# Designing a minibinder against a Nostoc PspA/IM30 protein

The target is a PspA/IM30 family protein from Nostoc, possibly a single domain of it. Its site is a helical surface where leucines, valines and alanines lie among glutamates, glutamines and asparagines.

Target sequence: MKEALLLPPKPQEQTKAKNDSKMLLSEAILETQEAMNSAVTNQESIEKDFENAQKKAKYWNGKAETALRNNDDDLALQAVVNKKVQNKIALTLQTQLQQQEVVVAVLKNLMTLENFKKALGNDTKL

Starting binder, 64 residues: MSELKKFKDELEEDIEQLEEFEKISPGTGPEERAKISRYKRILEIWLKLVEEVEEKEREEEDEE

Backbone model:
């Protein structure tokens, strides 16, 4: 069974070029759909992590204020440092989210039926 | 300029944008660069499809 499919000569330009075009279209559609699903999930994960970093920064801000009111300078300093760490994380996540939004927009444009038809020269034999 | 040419130009523009993300994203680690590279490969597959359609159209015109 497998011997003929694995060992045959490679008439590569005739049959392979035809099969590659059909495989390439199917591959493009599947990969784009899978990438879109992954990109949306990734965007949701980044949004969740951004919100979490903001919550942690707010928590440490409150601890810093209480520590200052209580004249606990060591705790106040540690709380401010921890707040700054969380703010840096949030800034990084915001940059990643902006990039992710561009990626999602690009993939959505590929998935529109109009652009797909334009790429095939209005061939309706999808 | 044809509608297919416009779509091809959009693909090339998007590839350039993703290449810029690879170069100038200071918070980007290896995992995120790999995701951008995957998106770029997808655009390159579409570009190859467009180029194959353009080649077939030239062959049909020559054979008429």
């Amino acid at each position: 069974m497998k011997e003929a499919l694995l060992l045959p000569p490679k008439p590569q330009e005739q049959t392979k070029a035809k099969n590659d075009s059909k495989m390439l279209l199917s591959e493009a559609i599947l990969e784009t759909q899978e990438a879109m699903n992954s990109a949306v999930t990734n965007q949701e994960s980044i949004e969740k992590d951004f919100e979490n970093a903001q919550k942690k920064a707010k928590y440490w801000n409150g601890k810093a204020e209480t520590a200052l009111r209580n004249n606990d300078d060591d705790l106040a300093l540690q709380a401010v440092v921890n707040k700054k760490v969380q703010n840096k994380i949030a800034l990084t996540l915001q940059t990643q989210l902006q990039q992710q939004e561009v990626v999602v927009a690009v993939l959505k444009n590929l998935m529109t039926l109009e652009n797909f038809k334009k790429a095939l020269g209005n061939d309706t034999k999808l | 300029m044809s509608e297919l040419k416009k779509f091809k130009d959009e693909l090339e523009e998007d590839i350039e944008q993703l290449e810029e993300f690879e170069k100038i994203s200071p918070g980007t680690g290896p995992e995120e660069r790999a995701k951008i590279s995957r998106y770029k490969r997808i655009l390159e597959i579409w570009l190859k499809l467009v180029e194959e359609v353009e080649e077939k159209e030239r062959e049909e015109e020559d054979e008429e």

The binder's first helix lays F7, D14 and F21 along the target from L110 to Q99. After a loop, its second helix sets Y39 and L43 against that same stretch, and I42, I45, W46 and L49 against the target's L24 to T32.

All structures and outcomes here are model predictions, so experiments might show something different. Each round makes substitutions in the baseline, the best design so far, and they carry forward only if the design improves.

## The loop and the middle of the second helix

How does binding respond to S25Q, G27N and Y39W together? It is predicted to weaken. In the baseline, S25 hydrogen-bonds to target Q99, G27 has no lasting contact, and Y39 rests on target A35, V103 and L107. The variant cannot be placed reliably on the target. Tryptophan may be too bulky here, but the loop substitutions could also contribute.

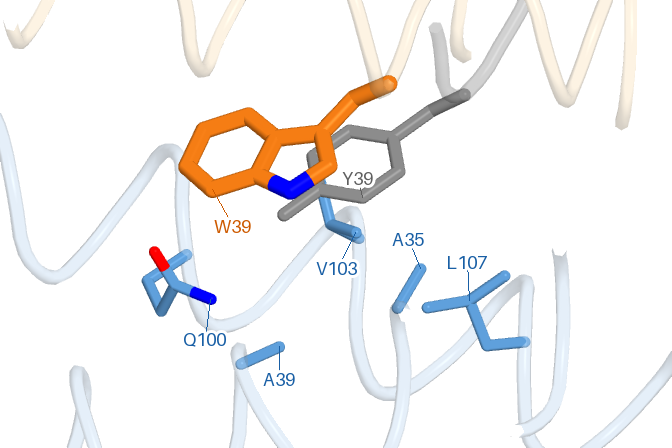
Y39W, with the old side chain in gray, the new one in orange, and target A35, A39, Q100, V103 and L107 in blue. Here and below, any dashes link polar atoms that lie close in one sampled model; some don't hold up in repeat predictions, and the text doesn't count them.

Does S25A alone improve recognition of the target? No, predicted recognition is about the same. Alanine lacks the hydroxyl that links this loop position to target Q99, which suggests that the hydrogen bond contributes little.

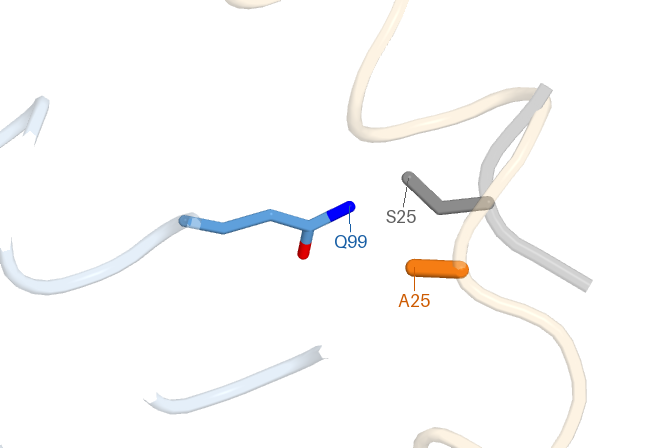
S25A beside target Q99.

Does Y39R give stronger binding than the baseline? No, modelled binding weakens sharply, and no dependable bound arrangement emerges. A flexible, charged side chain probably makes a poor replacement for a ring lying on the target's nonpolar A35, V103 and L107.

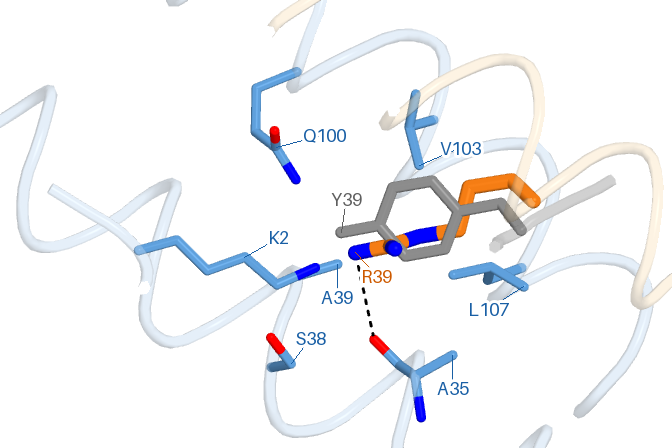
Y39R with nearby target residues, including A35, V103 and L107.

## The face formed by both helices

Is the variant with F7Y and L43Q better than the baseline, worse, or the same? Worse, by prediction. F7 on the first helix and L43 on the second both touch target L110, and L43 also meets target V106. The variant's placement is uncertain, but both substitutions bring polar groups to a hydrophobic patch, a plausible cost.

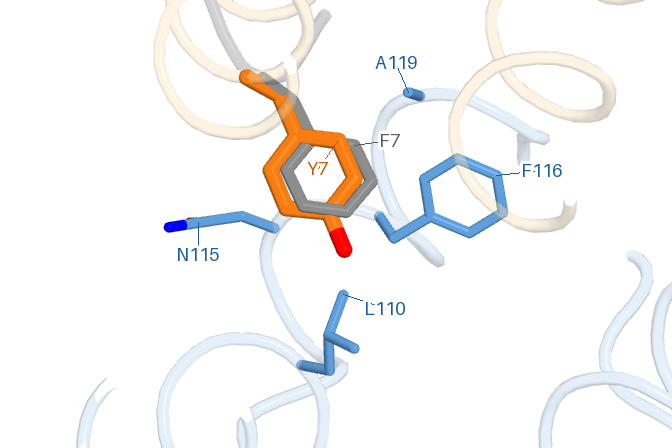
F7Y with target L110, N115, F116 and A119.

What is the expected effect of F7L, G27R and L49F? They are expected to diminish binding. The side chain facing target L110 shrinks, the loop trades flexible glycine for a charged residue, and a rigid ring replaces the leucine on target L24 and L25. With no trustworthy new contacts to inspect, the cause stays open.

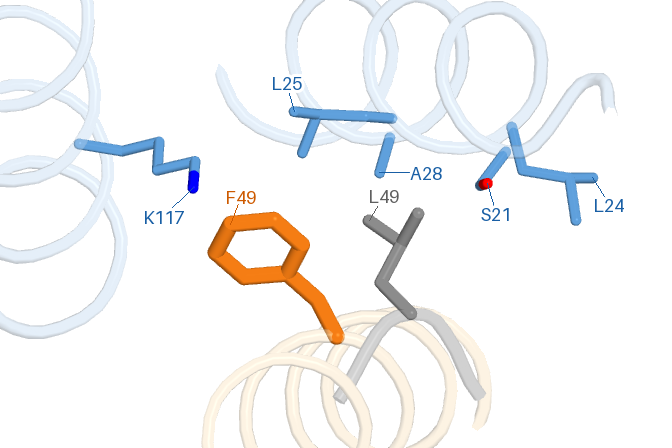
L49F among target S21, L24, L25, A28 and K117.

How would you characterise binding after R38T, W46A and E52A? It is predicted to be impaired, with no clear docking position. These second-helix substitutions remove the arginine that pairs with target E31, the glutamate that hydrogen-bonds to target S21, and the tryptophan that covers target A28, I29 and L110 while bonding to T32. Losing the large ring is a likely cost, though this round does not isolate it.

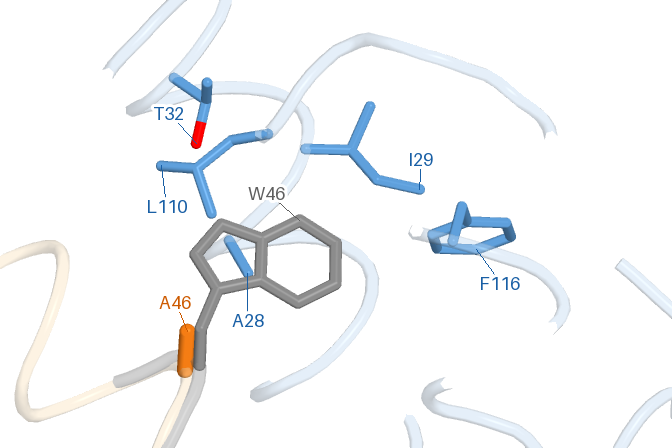
W46A, overlaid on the baseline's pose, with target A28, I29, T32, L110 and F116.

Do F7W and V53F confer better recognition? Yes, predicted recognition improves, and both enter the baseline. Position 7 exchanges its contact with target L110 for N115 and A119. Position 53, on the second helix and previously without a steady partner, also reaches target A119, while binder Y39 picks up target A39. The larger rings appear to extend the interface over a small alanine that lets them approach closely, and the credit belongs to the pair.

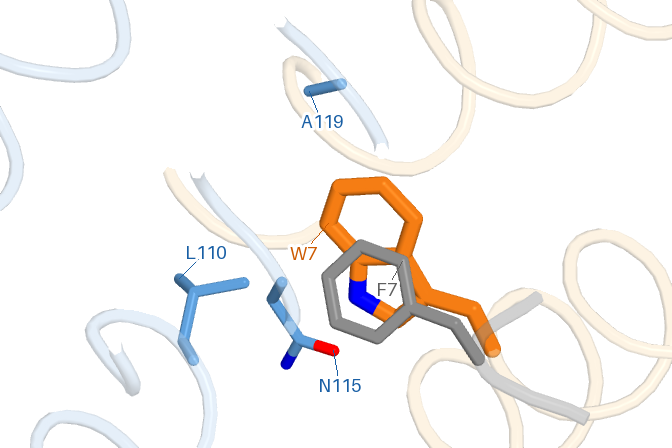
F7W with target L110, N115 and A119.

Do L4H, W7Y and I42R strengthen binding? No, computed binding is much weaker, and the binder finds no convincing placement. In the baseline, L4 only grazes target N122, W7 lies on target N115 and A119, and I42 sits against target E31 and T32. Arginine might seem a natural partner for that glutamate, but it may fit poorly where compact isoleucine sits. The smaller ring at position 7 could matter too.

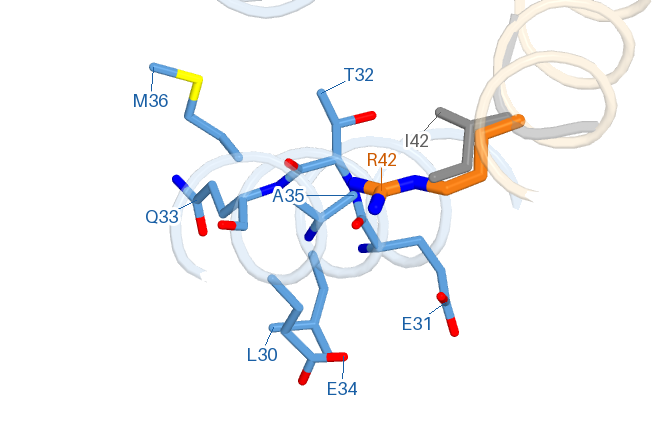
I42R, superimposed on the baseline's pose, with target L30 through M36.

## Along the second helix and toward the ends

Does I45R leave binding better, worse, or the same? Better, in the prediction, so R45 joins the baseline. Isoleucine here touches target L24 and A28. Arginine gives up the first contact, keeps the second, and forms a salt bridge with target E31. Its hydrocarbon stem and positive tip seem well matched to a spot where nonpolar surface meets acidic residues. Elsewhere, binder E32 settles against target Q96.

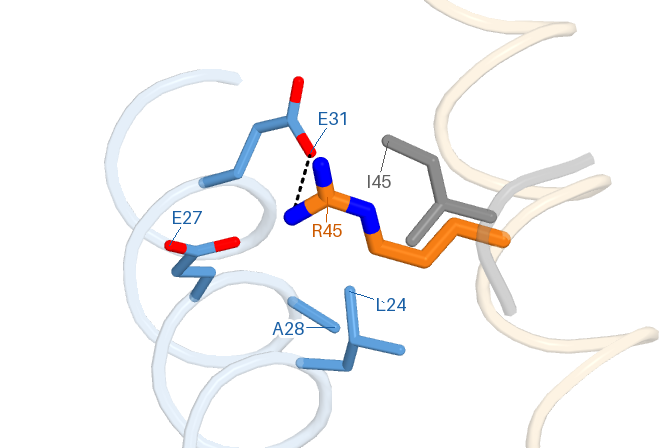
I45R with target L24, E27, A28 and E31.

What should we expect from E3P and E52Q? Essentially no effect on predicted binding. Near the start of the first helix, proline meets target K118 where glutamate has no steady contact, and position 52 trades a faint touch on target S21 for one on L24. The binder shifts and its F53 gains contact with target A119, so new contacts need not mean a better design.

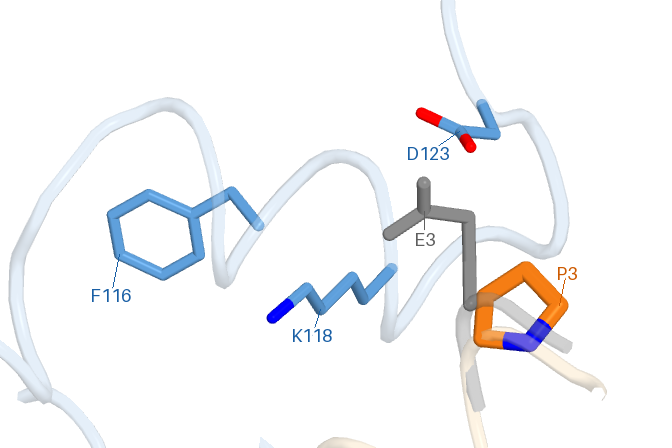
E3P with target F116, K118 and D123.

How does binding fare with R45Y, L49V and E60A? It is predicted to suffer badly. Y45 touches target L24 and A28 and hydrogen-bonds to E27, but the salt bridge to target E31 is gone. The shorter V49 keeps target L24 and loses L25, while position 60 has no regular partner either way. The lost charge pair and thinner packing are the likeliest causes.

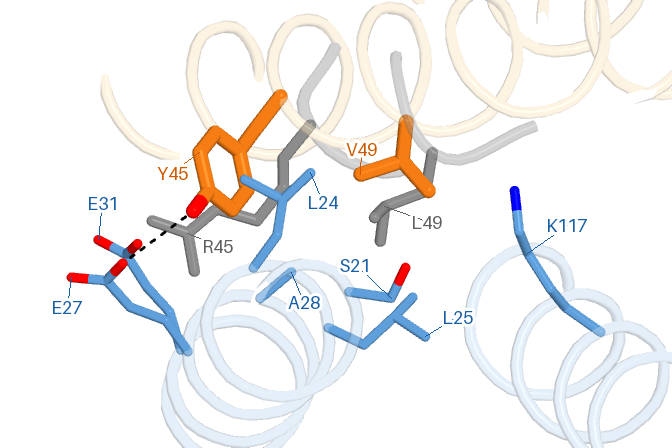
R45Y and L49V with target residues including L24, L25, E27, A28 and E31.

Do T28H, W46Y and L49Y improve recognition? No, modelled recognition worsens greatly. In the loop, H28 turns a glancing contact with target Q99 into a hydrogen bond. Y46 keeps the bond to target T32 and gains F116, but loses L25 and I29. Y49 retains target L24 and L25, bonds to their backbone and adds S21. The binder shifts, separating its E32 from target Q96 and its Y39 from target A39. The added hydrogen bonds apparently cannot repay the disturbed fit.

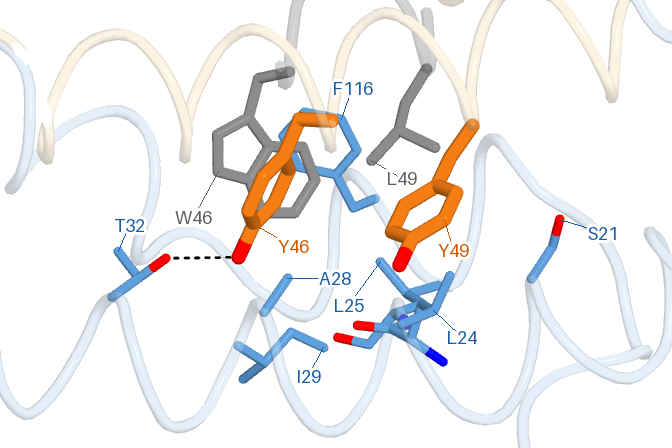
W46Y and L49Y with target S21, L24, L25, A28, I29, T32 and F116.

Does L43R bring about stronger binding? No, predicted binding falls steeply, leaving no reliable pose. The baseline's leucine rests on target V106, a side chain that offers a charge nothing to pair with. Together with the earlier round containing L43Q, this suggests that position 43 needs to stay hydrophobic.

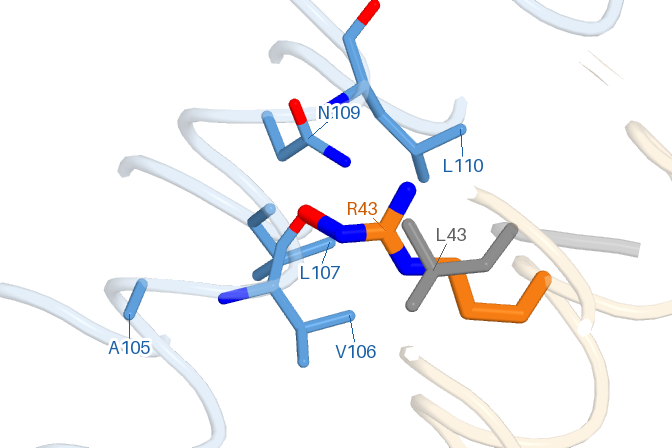
L43R with target A105, V106, L107, N109 and L110.

Is E61A better, worse, or the same for binding? About the same, as computed. Neither side chain engages the target from this far end of the second helix. Hydrogen bonds appear from binder E10 to target N109 and from the backbone of binder G27 to target Q96, without evident benefit.

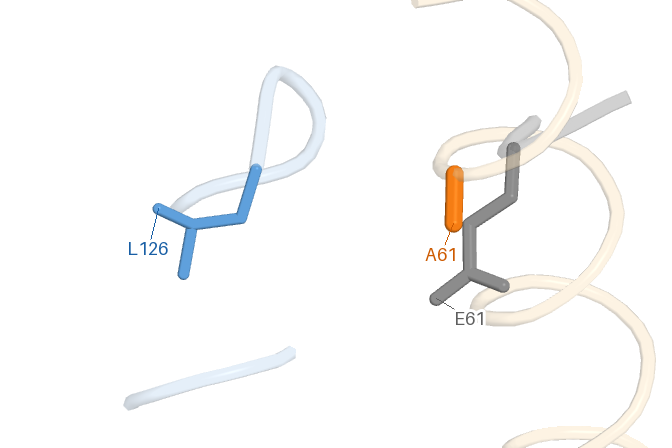
E61A with target L126.

## The target's glutamine cluster and leucine pair

What effect is expected from F21Q, E32K and L49E? Binding is expected to diminish greatly. Q21 only brushes target Q99 and V102, which phenylalanine covers. Early in the second helix, position 32 swaps packing on target Q96 for a hydrogen bond to Q99. E49 loses leucine's hold on target L24 and L25, just skimming L25 and K117. The binder shifts, gaining contacts with target L113 and K117 but losing others, including R45's salt bridge. Making two hydrophobic contact residues polar probably drives the loss.

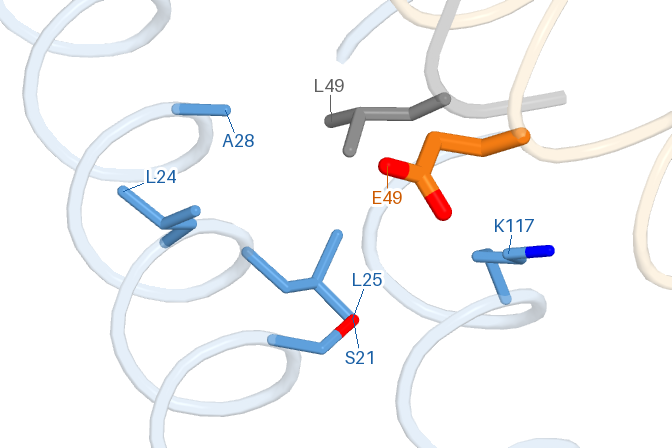
L49E with target S21, L24, L25, A28 and K117.

How would you describe binding with E32R, L49I and E52Q? It is predicted to improve, and all three are kept. R32 retains the packing on target Q96 and adds hydrogen bonds to that residue's backbone and to target Q100. I49 makes lighter contact than leucine, grazing target L24 and A28, and Q52 moves a faint contact from target S21 to L24. Binder Y39 also bonds to target Q100, and binder R45 leans on target E27. Arginine's reach and multiple donors make it the likeliest contributor, although it is never tested alone.

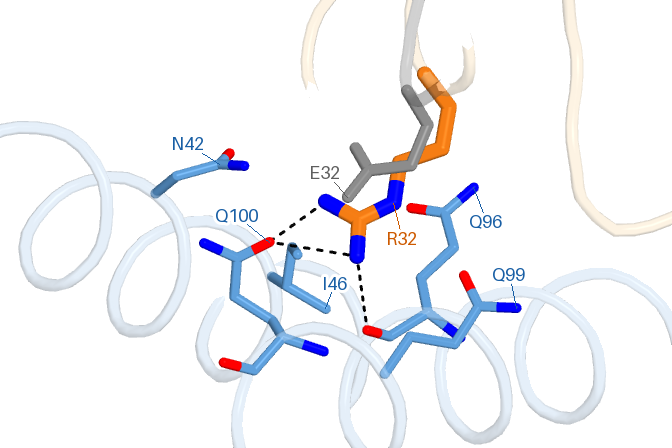
E32R with target N42, I46, Q96, Q99 and Q100.

## The whole interface

The best design carries F7W, E32R, I45R, L49I, E52Q and V53F. It is predicted to bind far better than the start, with a confidently modelled interface.

Final sequence: MSELKKWKDELEEDIEQLEEFEKISPGTGPERRAKISRYKRILERWLKIVEQFEEKEREEEDEE

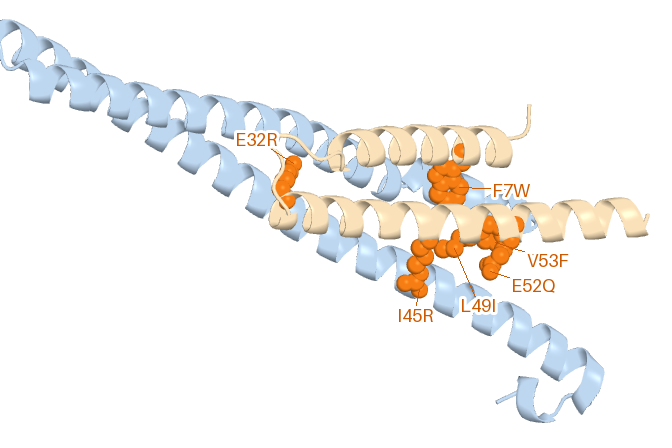
The final complex, with the target in pale blue, the binder in pale orange, and side chains that differ from the start as orange spheres.

The predictions favor a binder with an aromatic and aliphatic core: Y39 on target A35, V103 and L107, I42 against target E31 and T32, L43 on target V106 and L110, and W46 spanning target L25, I29 and L110. Binder F21 covers target Q99 and V102, while the paired rings W7 and F53 extend the interface over target A119.

Around that core, they favor arginine at binder position 45, facing target E27 and E31, and probably at 32, facing target Q96 and Q100. Position 49 fares best with leucine or isoleucine, though every alternative comes with other substitutions.

They argue against arginine at 39 or 43 and, less directly, against shrinking W46 or making positions 21, 42 and 49 polar. Above all, they favor adding hydrogen bonds and salt bridges where the hydrophobic core stays intact.